Researcher: The surface this nanobody covers is mostly loops, with exposed aromatic side chains and a proline beside a polar stretch. It belongs to a ricin B lectin domain-containing protein from Pseudomonas gingeri.

Target: MQDETTPSNGEASEQTPKGAPGGNMRVALGTYKIYSFQSYPGWLVDMSLSGGDERNVKLFQDNNEPESKWDITGEDNNYTYSLRNIKELRLRLTKTSHGSVVAYDWGQALSPRSRWSFRDAGNGFVYIVGAGEVVMEVKPPYTGNNTDIITTDYAGSAAQKFKLVRV

Starting binder: QVQLVESGGGLVQAGGSLRLSCAASGSLSNIIAKGWYRQAPGKQRELVATIFSNGETLYADSVKGRFTISRDNAKNTVYLQMNSLKPEDTAVYYCRHFIRLRNGILDYWGQGTQVTVSS

Co-folded model of the target and the binder:
């Protein structure tokens, strides 16, 4: 007779983390700038020029350079996508295990951490949803150029809203 | 050389109205958007409203339907009409202009004007 009294989770700790509301949107494939709600139309999601196979992703003023642009591609049946940096198409937008956001060279490997979906945030803005139902966020406090982009639990805040502008 | 100067702040009772103005001293060309932001004590600065060069507008959810952004190009001035004010609207309000120059977008900020809404 098996006893399946398993480790320690009998405690009734109520955890109610919620993902961003609504379903995954279909997004047309192509090249995009991704603006922050708080600084639209001037500041966007940008890849650092420093580094090799892993590069930081941060907020930066729109300079129309390739590292400020992302190829949205690889649509699956659940409307999740890969985002490849135009400066270096081998580098894909990636949630790290610690909640930061980088552009990373996975080679031919498949990783859920490089898959993103989009959900309506109103006014033409979206939440950008990563593995584990976290959302992309401009890390508080906002300090302008080089403010980190992170992932965290959905809160519906202005820092979690982004606008995809096809270029 | 260019300065943005806000005016029109003050103390007002809940349910009241104020009109903020932001005038640019000096000449700015290639303005693509003008906005109002606010910062309450202990909070981060947040967007209130933006008006784009094409006339389109964008509002924070917390103010939609109560606040109206507008502009007067002849006076080089942007306005924020604030109606049905609530104590939660108490903050320093800042004007911001976005400028396209050469290969980039720059911004300018005003010094801020205090709005206090008493209950």
């Amino acid at each position: 007779m098996q006893d399946e009294t398993t480790p320690s989770n009998g405690e009734a700790s109520e955890q109610t983390p919620k993902g961003a509301p609504g379903g995954n949107m279909r997004v047309a494939l192509g090249t995009y700038k991704i603006y922050s709600f708080q600084s639209y139309p001037g500041w966007l999601v940008d890849m650092s020029l420093s580094g090799g196979d892993e590069r930081n992703v941060k907020l930066f003023q729109d300079n129309n350079e390739p590292e400020s642009k992302w190829d949205i591609t690889g649509e699956d049946n659940n409307y999740t996508y890969s985002l490849r940096n135009i400066k270096e198409l081998r580098l894909r937008l990636t949630k790290t295990s610690h909640g930061s956001v980088v552009a990373y060279d996975w080679g031919q490997a498949l990783s859920p951490r490089s898959r993103w979906s989009f959900r309506d945030a109103g006014n033409g803005f979206v939440y950008i949803v990563g593995a584990g139902e976290v959302v992309m966020e401009v890390k508080p406090p906002y300090t302008g150029n080089n403010t980190d982009i992170i992932t965290t639990d959905y809160a519906g805040s202005a820092a979690q809203k982004f606008k995809l502008v096809r270029v | 050389q260019v300065q943005l100067v806000e005016s029109g702040g003050g103390l007002v009772q809940a349910g009241g109205s104020l009109r903020l103005s932001c005038a640019a001293s000096g000449s700015l060309s290639n303005i693509i958007a003008k906005g109002w932001y606010r910062q309450a004590p202990g909070k981060q600065r947040e967007l209130v409203a933006t008006i784009f060069s094409n006339g389109e507008t964008l509002y924070a959810d917390s103010v939609k339907g109560r606040f109206t952004i507008s502009r007067d190009n002849a006076k080089n001035t942007v306005y924020l009409q604030m109606n049905s004010l609530k104590p939660e609207d108490t903050a320093v309000y800042y004007c911001r202009h976005f400028i396209r120059l050469r290969n980039g977008i720059l911004d300018y900020w005003g010094q801020g004007t205090q709005v206090t809404v008493s209950s």

Modeller: Plausible as they may be, the structures and binding effects here are all computed, not measured. Numbering is sequential along each chain, without an antibody scheme.

Researcher: The first trial is Gly104→Pro in the binder's CDR3, where glycine only grazes target Asp62 and Asn63. What happens?

Modeller: Predicted affinity rises, and this becomes the parent, the best design so far. Pro104 rests against target Gln61 and Asn63, and binder Asn103 now also meets that asparagine. Proline probably adds contact surface while stiffening the loop.

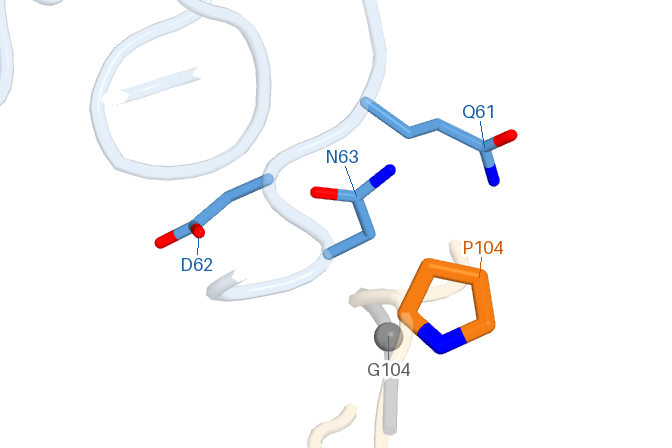
Gly104→Pro, with the old residue gray, the new orange, and target Gln61, Asp62 and Asn63 blue. The close-ups each come from a single predicted structure, whose polar contacts are dashed; some don't hold up in repeat predictions, and the text doesn't count them.

Researcher: What about Phe98→Leu, Arg100→Glu, Ile105→Tyr and Asp107→Ser, all in CDR3?

Modeller: Phe98 covers target Ser39, Pro41, Gly42 and Trp43, and Arg100 forms a salt bridge with target Asp62. Ile105 touches target Gly42 and Asp62, and Asp107 meets target Trp43. Predicted affinity falls sharply, with no reliable binding arrangement. Glutamate may repel Asp62, but no replacement is isolated.

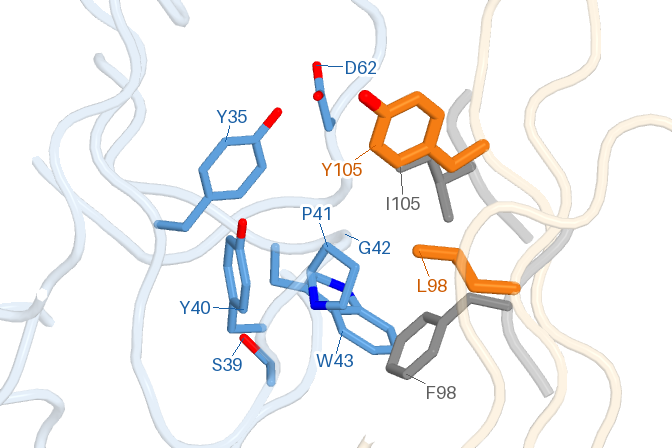
Ile105→Tyr and Phe98→Leu near target Pro41, Gly42, Trp43 and Asp62.

Researcher: And Phe98→Gly alone, at the ring lying over target Pro41 and Trp43?

Modeller: Predicted binding is greatly reduced, and the binder's placement becomes uncertain. Glycine has no side chain, so it probably leaves a hollow in the middle of the interface.

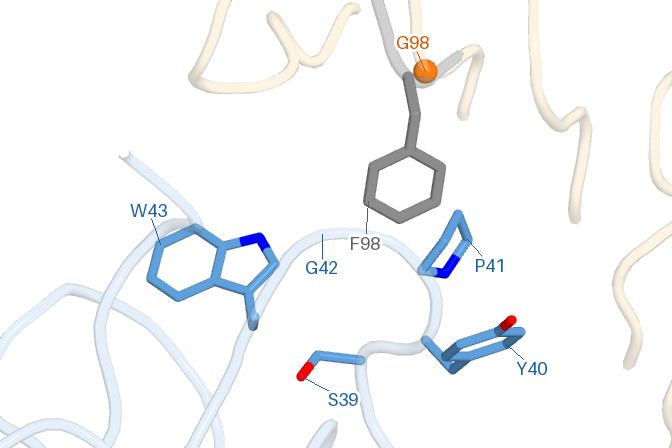
Phe98→Gly beside target Ser39 through Trp43.

Researcher: Next come Leu58→Pro and Tyr59→Val in CDR2, with Phe98→Trp and Ile105→Val.

Modeller: Leu58 lies against target Phe37, Asn123 and Phe125, while Tyr59 brushes the first two. Both CDR3 residues touch target Gly42. This is a much poorer predicted binder, without a dependable fit. Proline could distort the backbone, or tryptophan could crowd its site.

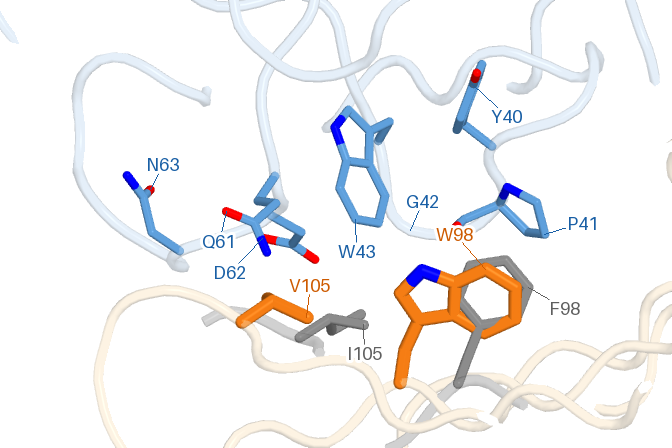
Phe98→Trp and Ile105→Val with target Pro41, Gly42, Trp43 and Asp62.

Researcher: What does Phe98→Leu do by itself, on that patch from target Ser39 to Trp43?

Modeller: Predicted affinity is far lower, and no convincing complex emerges. Hydrophobicity alone seems insufficient: the patch probably needs a broad, flat ring.

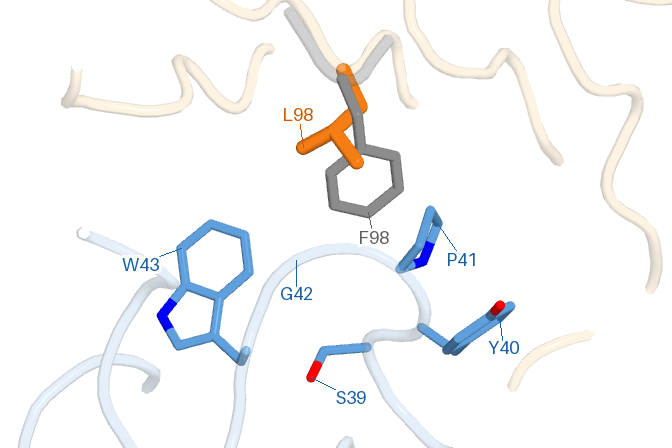
Phe98→Leu beside target Ser39 through Trp43.

Researcher: Suppose Leu58→Ile, Asn103→Gly, Ile105→Val and Leu106→Glu come together.

Modeller: Leu58 and Ile105 start with the contacts already described. In CDR3, Asn103 hydrogen-bonds to the backbone of target Asn63, and Leu106 skims target Gln61. Predicted binding is essentially unchanged, so the parent stays. Ile58 keeps only target Phe125, and Gly103 has no lasting contact. Val105 retains backbone hydrogen bonds to target Gln61 and Asp62, while Glu106 gains a bond to Gln61. Gains and losses may cancel, or these contacts may matter little.

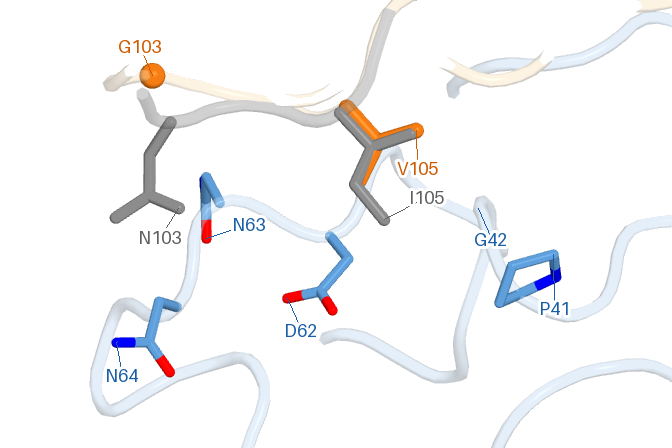
Ile105→Val and Asn103→Gly near target Gly42, Asp62 and Asn63.

Researcher: How about Ile32→Leu, Phe52→Leu, Phe98→Tyr and Ile105→Val?

Modeller: Ile32 in CDR1 touches target Pro41, and Phe52 in CDR2 touches target Tyr40 and Pro41. Phe98 and Ile105 meet the same loop at Gly42. Predicted affinity is higher, and all four replacements pass into the new parent. Each keeps its predecessor's partners, while binder Leu58 gains target Tyr40 and loses Asn123. Tyrosine preserves the ring at 98, but these similar contacts don't reveal which replacement helps.

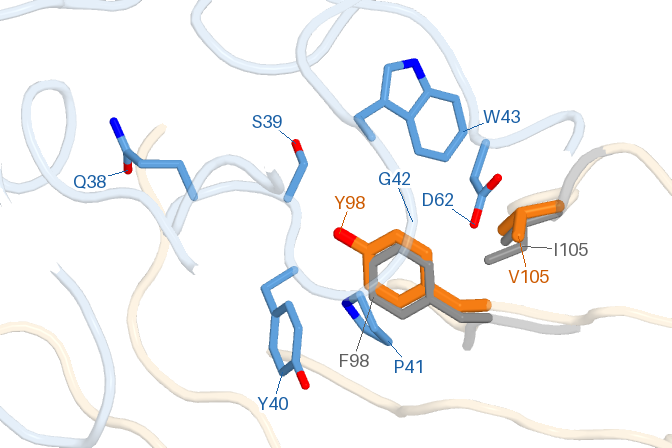
Phe98→Tyr and Ile105→Val with target Gln38 through Trp43 and Asp62.

Researcher: From that parent, what follows Leu58→Thr, Arg96→Lys, Tyr98→Ile and Arg100→His?

Modeller: Leu58 sits against target Tyr40 and Phe125, and Arg96 in CDR3 hydrogen-bonds to target Ser39. Tyr98 covers the target's Pro41 patch, and Arg100 pairs with its Asp62. Predicted affinity falls steeply, leaving no trustworthy placement. Losing the ring might suffice, judging by the earlier leucine at 98, though the other replacements could contribute.

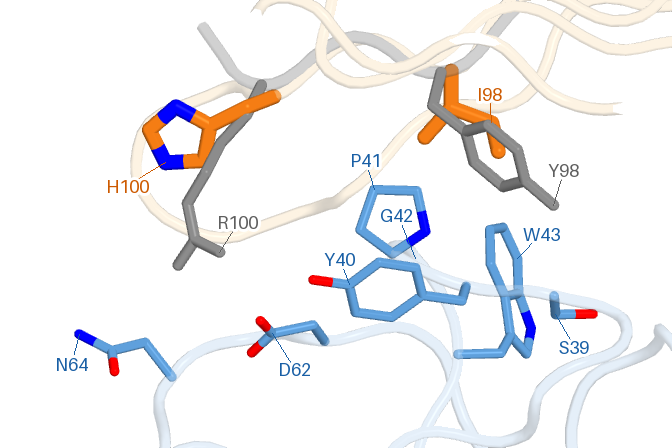
Tyr98→Ile and Arg100→His, overlaid on the parent's pose, near target Pro41, Trp43 and Asp62.

Researcher: And Leu58→Ile alone, next to target Tyr40 and Phe125?

Modeller: Predicted affinity is about level, and the parent keeps leucine. Ile58 holds both partners and adds target Phe37, while binder Lys64 gains a hydrogen bond to target Asn123. This aromatic patch apparently accepts either hydrophobic shape.

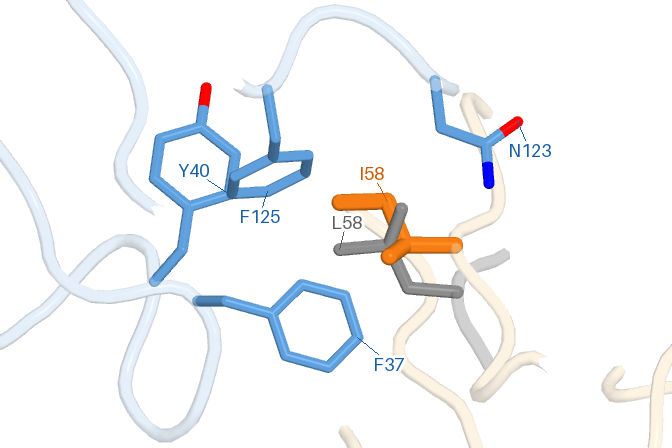
Leu58→Ile among target Phe37, Tyr40, Asn123 and Phe125.

Researcher: What of Leu32→Lys, Leu58→Glu, Tyr59→Met and Pro104→Arg?

Modeller: On the target, Leu32 touches Pro41, Leu58 touches Tyr40 and Phe125, Tyr59 grazes Phe37, and Pro104 meets Gln61 and Asn63. The variant is a far poorer predicted binder, with no settled orientation. Charges at 32 and 58 may be costly to bury against nonpolar rings.

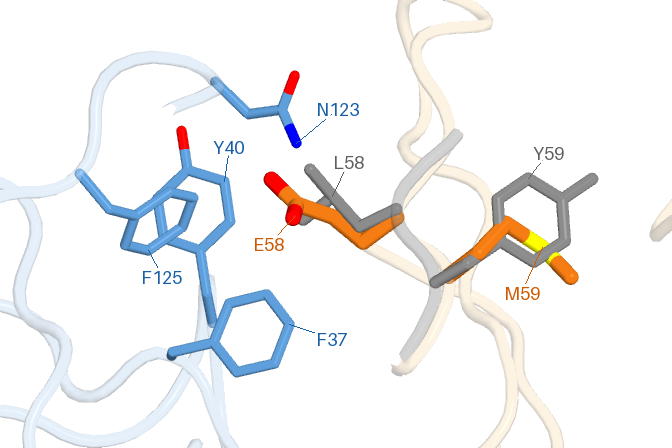
Leu58→Glu and Tyr59→Met, overlaid on the parent's pose, near target Phe37, Tyr40 and Phe125.

Researcher: Arg100 pairs with target Asp62 but also lies near the like charge of target Lys33. What does Arg100→Leu do?

Modeller: Predicted binding is severely reduced, and the complex becomes uncertain. The salt bridge is probably worth more than any relief from repulsion.

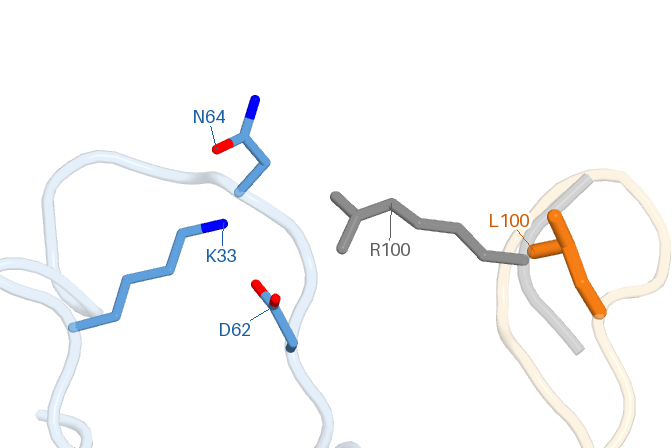
Arg100→Leu with target Lys33, Asp62 and Asn64.

Researcher: Then Ala33→Leu, Leu52→Ser, Pro104→Tyr and Leu106→Tyr?

Modeller: Ala33 in CDR1 touches target Pro41, as does Leu52, which also meets target Tyr40. Pro104 lies against target Gln61 and Asn63, and Leu106 scarcely reaches Gln61. Predicted affinity is much lower, with no credible arrangement. Leucine may overfill the space at 33, while serine may leave Tyr40 uncovered.

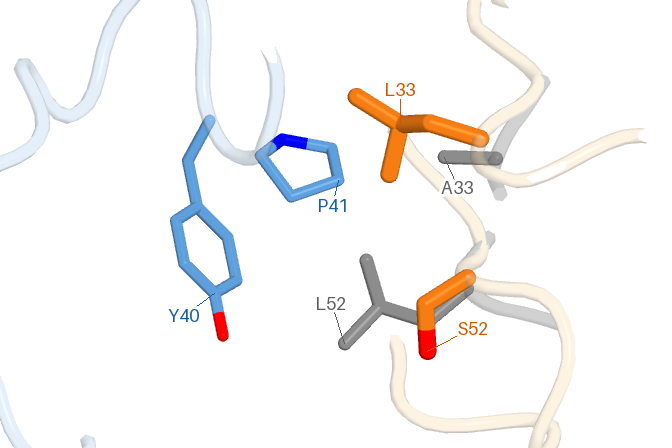
Ala33→Leu and Leu52→Ser, overlaid on the parent's pose, beside target Tyr40 and Pro41.

Researcher: Consider Leu32→Val, Ala33→Pro, Leu52→Pro and Arg96→Val. The first three positions surround target Pro41, and Arg96 bonds to target Ser39.

Modeller: Predicted affinity falls a long way, and the binder has no clear placement. The prolines may disturb its backbone, and valine cannot supply arginine's side-chain hydrogen bond. Their effects can't be separated.

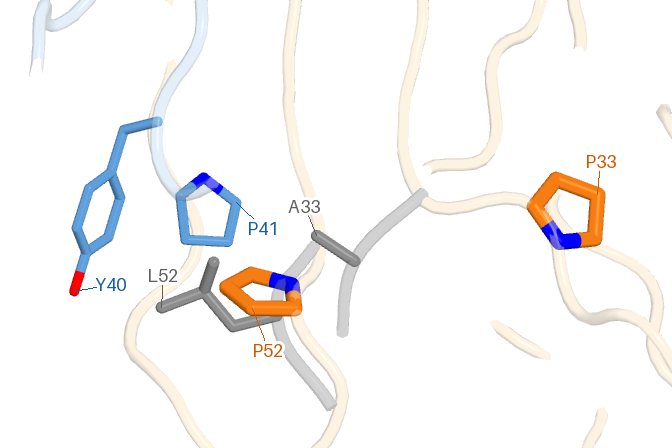
Leu52→Pro and Ala33→Pro, overlaid on the parent's pose, beside target Tyr40 and Pro41.

Researcher: Val105 touches target Gly42 and Asp62, and its backbone bonds to target Gln61 and Asp62. How does Val105→Gln fare?

Modeller: It is a much poorer predicted binder. Gln105 only brushes Gln61, and those backbone bonds disappear, as does the bond from binder Tyr37 to target Gln38. A compact hydrophobic side chain probably seats the backbone where it can pair with the target.

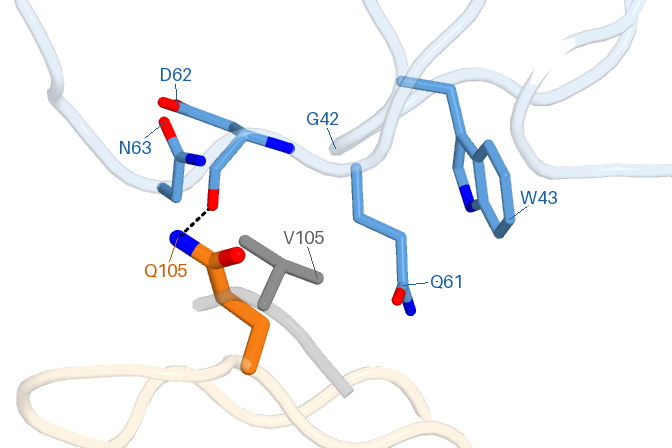
Val105→Gln near target Gly42, Gln61 and Asp62.

Researcher: What about Leu32→Ile, Tyr98→Gly, Arg100→Ile and Pro104→Arg?

Modeller: Leu32 and Tyr98 share target Pro41, Arg100 pairs with target Asp62, and Pro104 meets target Gln61 and Asn63. Predicted binding is strongly reduced. Ile32 keeps Pro41 and Arg104 hydrogen-bonds to Gln61, but Gly98 and Ile100 make no stable contact. New hydrogen bonds apparently cannot make up for the ring and salt bridge.

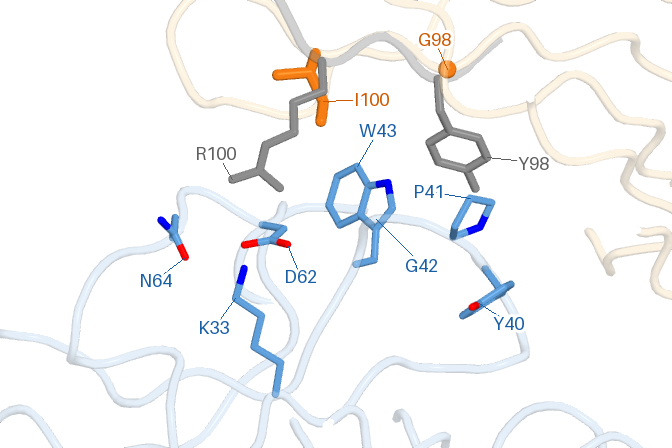
Tyr98→Gly and Arg100→Ile with target Lys33, Pro41, Trp43 and Asp62.

Researcher: And Leu32→Val, Leu58→Phe, Val105→Asp and Leu106→Phe?

Modeller: Leu32 touches target Pro41, Leu58 the target's aromatic patch, and Val105 its Gly42 and Asp62, while Leu106 skims its Gln61. Predicted affinity is far lower. The binder is modelled elsewhere, with Val32 against target Asp71 and Leu89, and Phe58 against target Pro66 and Ile86. Repulsion between Asp105 and target Asp62 may disfavor the original site.

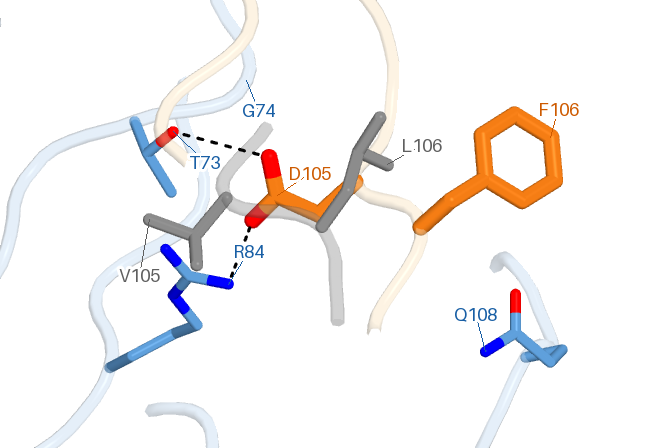
Val105→Asp and Leu106→Phe, with the parent overlaid on the new pose, near target Thr73, Gly74, Arg84 and Gln108.

Researcher: Asp107 lies against target Trp43. What happens with Asp107→Tyr?

Modeller: Predicted affinity falls sharply. Tyr107 touches target Trp43 and Gln61, and binder Tyr98 gains a bond to the backbone of target Ser39, while binder Val105 loses target Gly42. The larger ring may displace CDR3, but the contacts don't explain so large a fall.

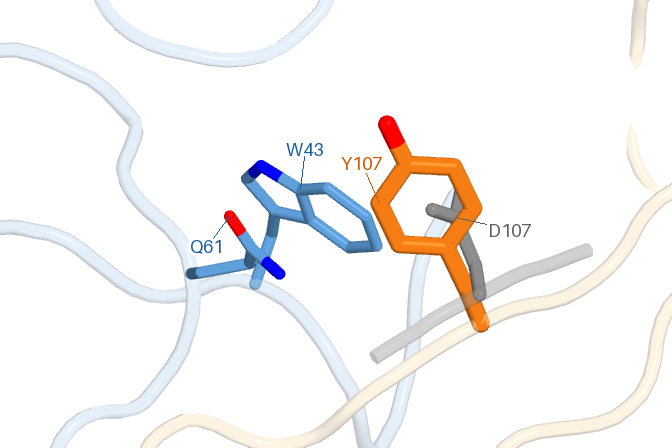
Asp107→Tyr beside target Trp43 and Gln61.

Researcher: Which design is best overall?

Modeller: The one carrying Ile32→Leu, Phe52→Leu, Phe98→Tyr, Gly104→Pro and Ile105→Val. Its predicted affinity is far higher than the starting binder's, and its interface is confidently modelled.

Final binder: QVQLVESGGGLVQAGGSLRLSCAASGSLSNILAKGWYRQAPGKQRELVATILSNGETLYADSVKGRFTISRDNAKNTVYLQMNSLKPEDTAVYYCRHYIRLRNPVLDYWGQGTQVTVSS

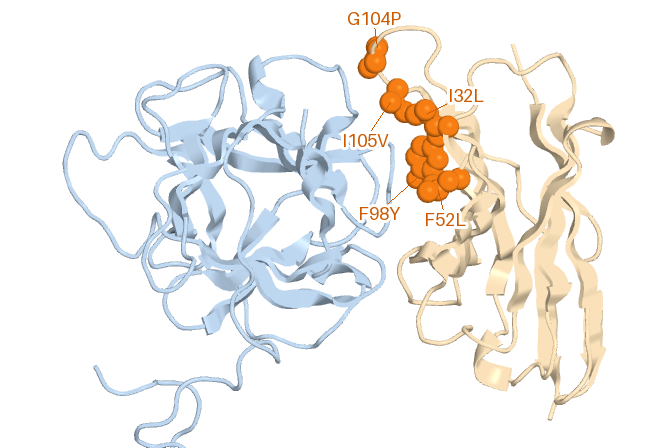
The whole final complex, with the target pale blue, the binder pale orange, and side chains that differ from the start as orange spheres.

Researcher: So what does this target want from a binder?

Modeller: The predictions favor a CDR3 with phenylalanine or tyrosine at 98 over target Pro41 and Trp43, and arginine at 100 facing target Asp62. They also favor proline at 104, valine or isoleucine at 105 to support backbone pairing, and aspartate over tyrosine at 107.

The best models surround target Tyr40 and Pro41 with hydrophobic residues at binder positions 32, 52 and 58 and a small alanine at 33. They keep binder Arg96 on target Ser39, and framework Tyr37 and Asp61 on target Gln38 and Lys161 respectively, though no trial isolates those three.

The predictions argue against removing the ring at 98, removing the charge at 100, or making 105 polar. Less certainly, since they come only in combinations, they disfavor charges at 32 and 58 and prolines at 33, 52 and 58.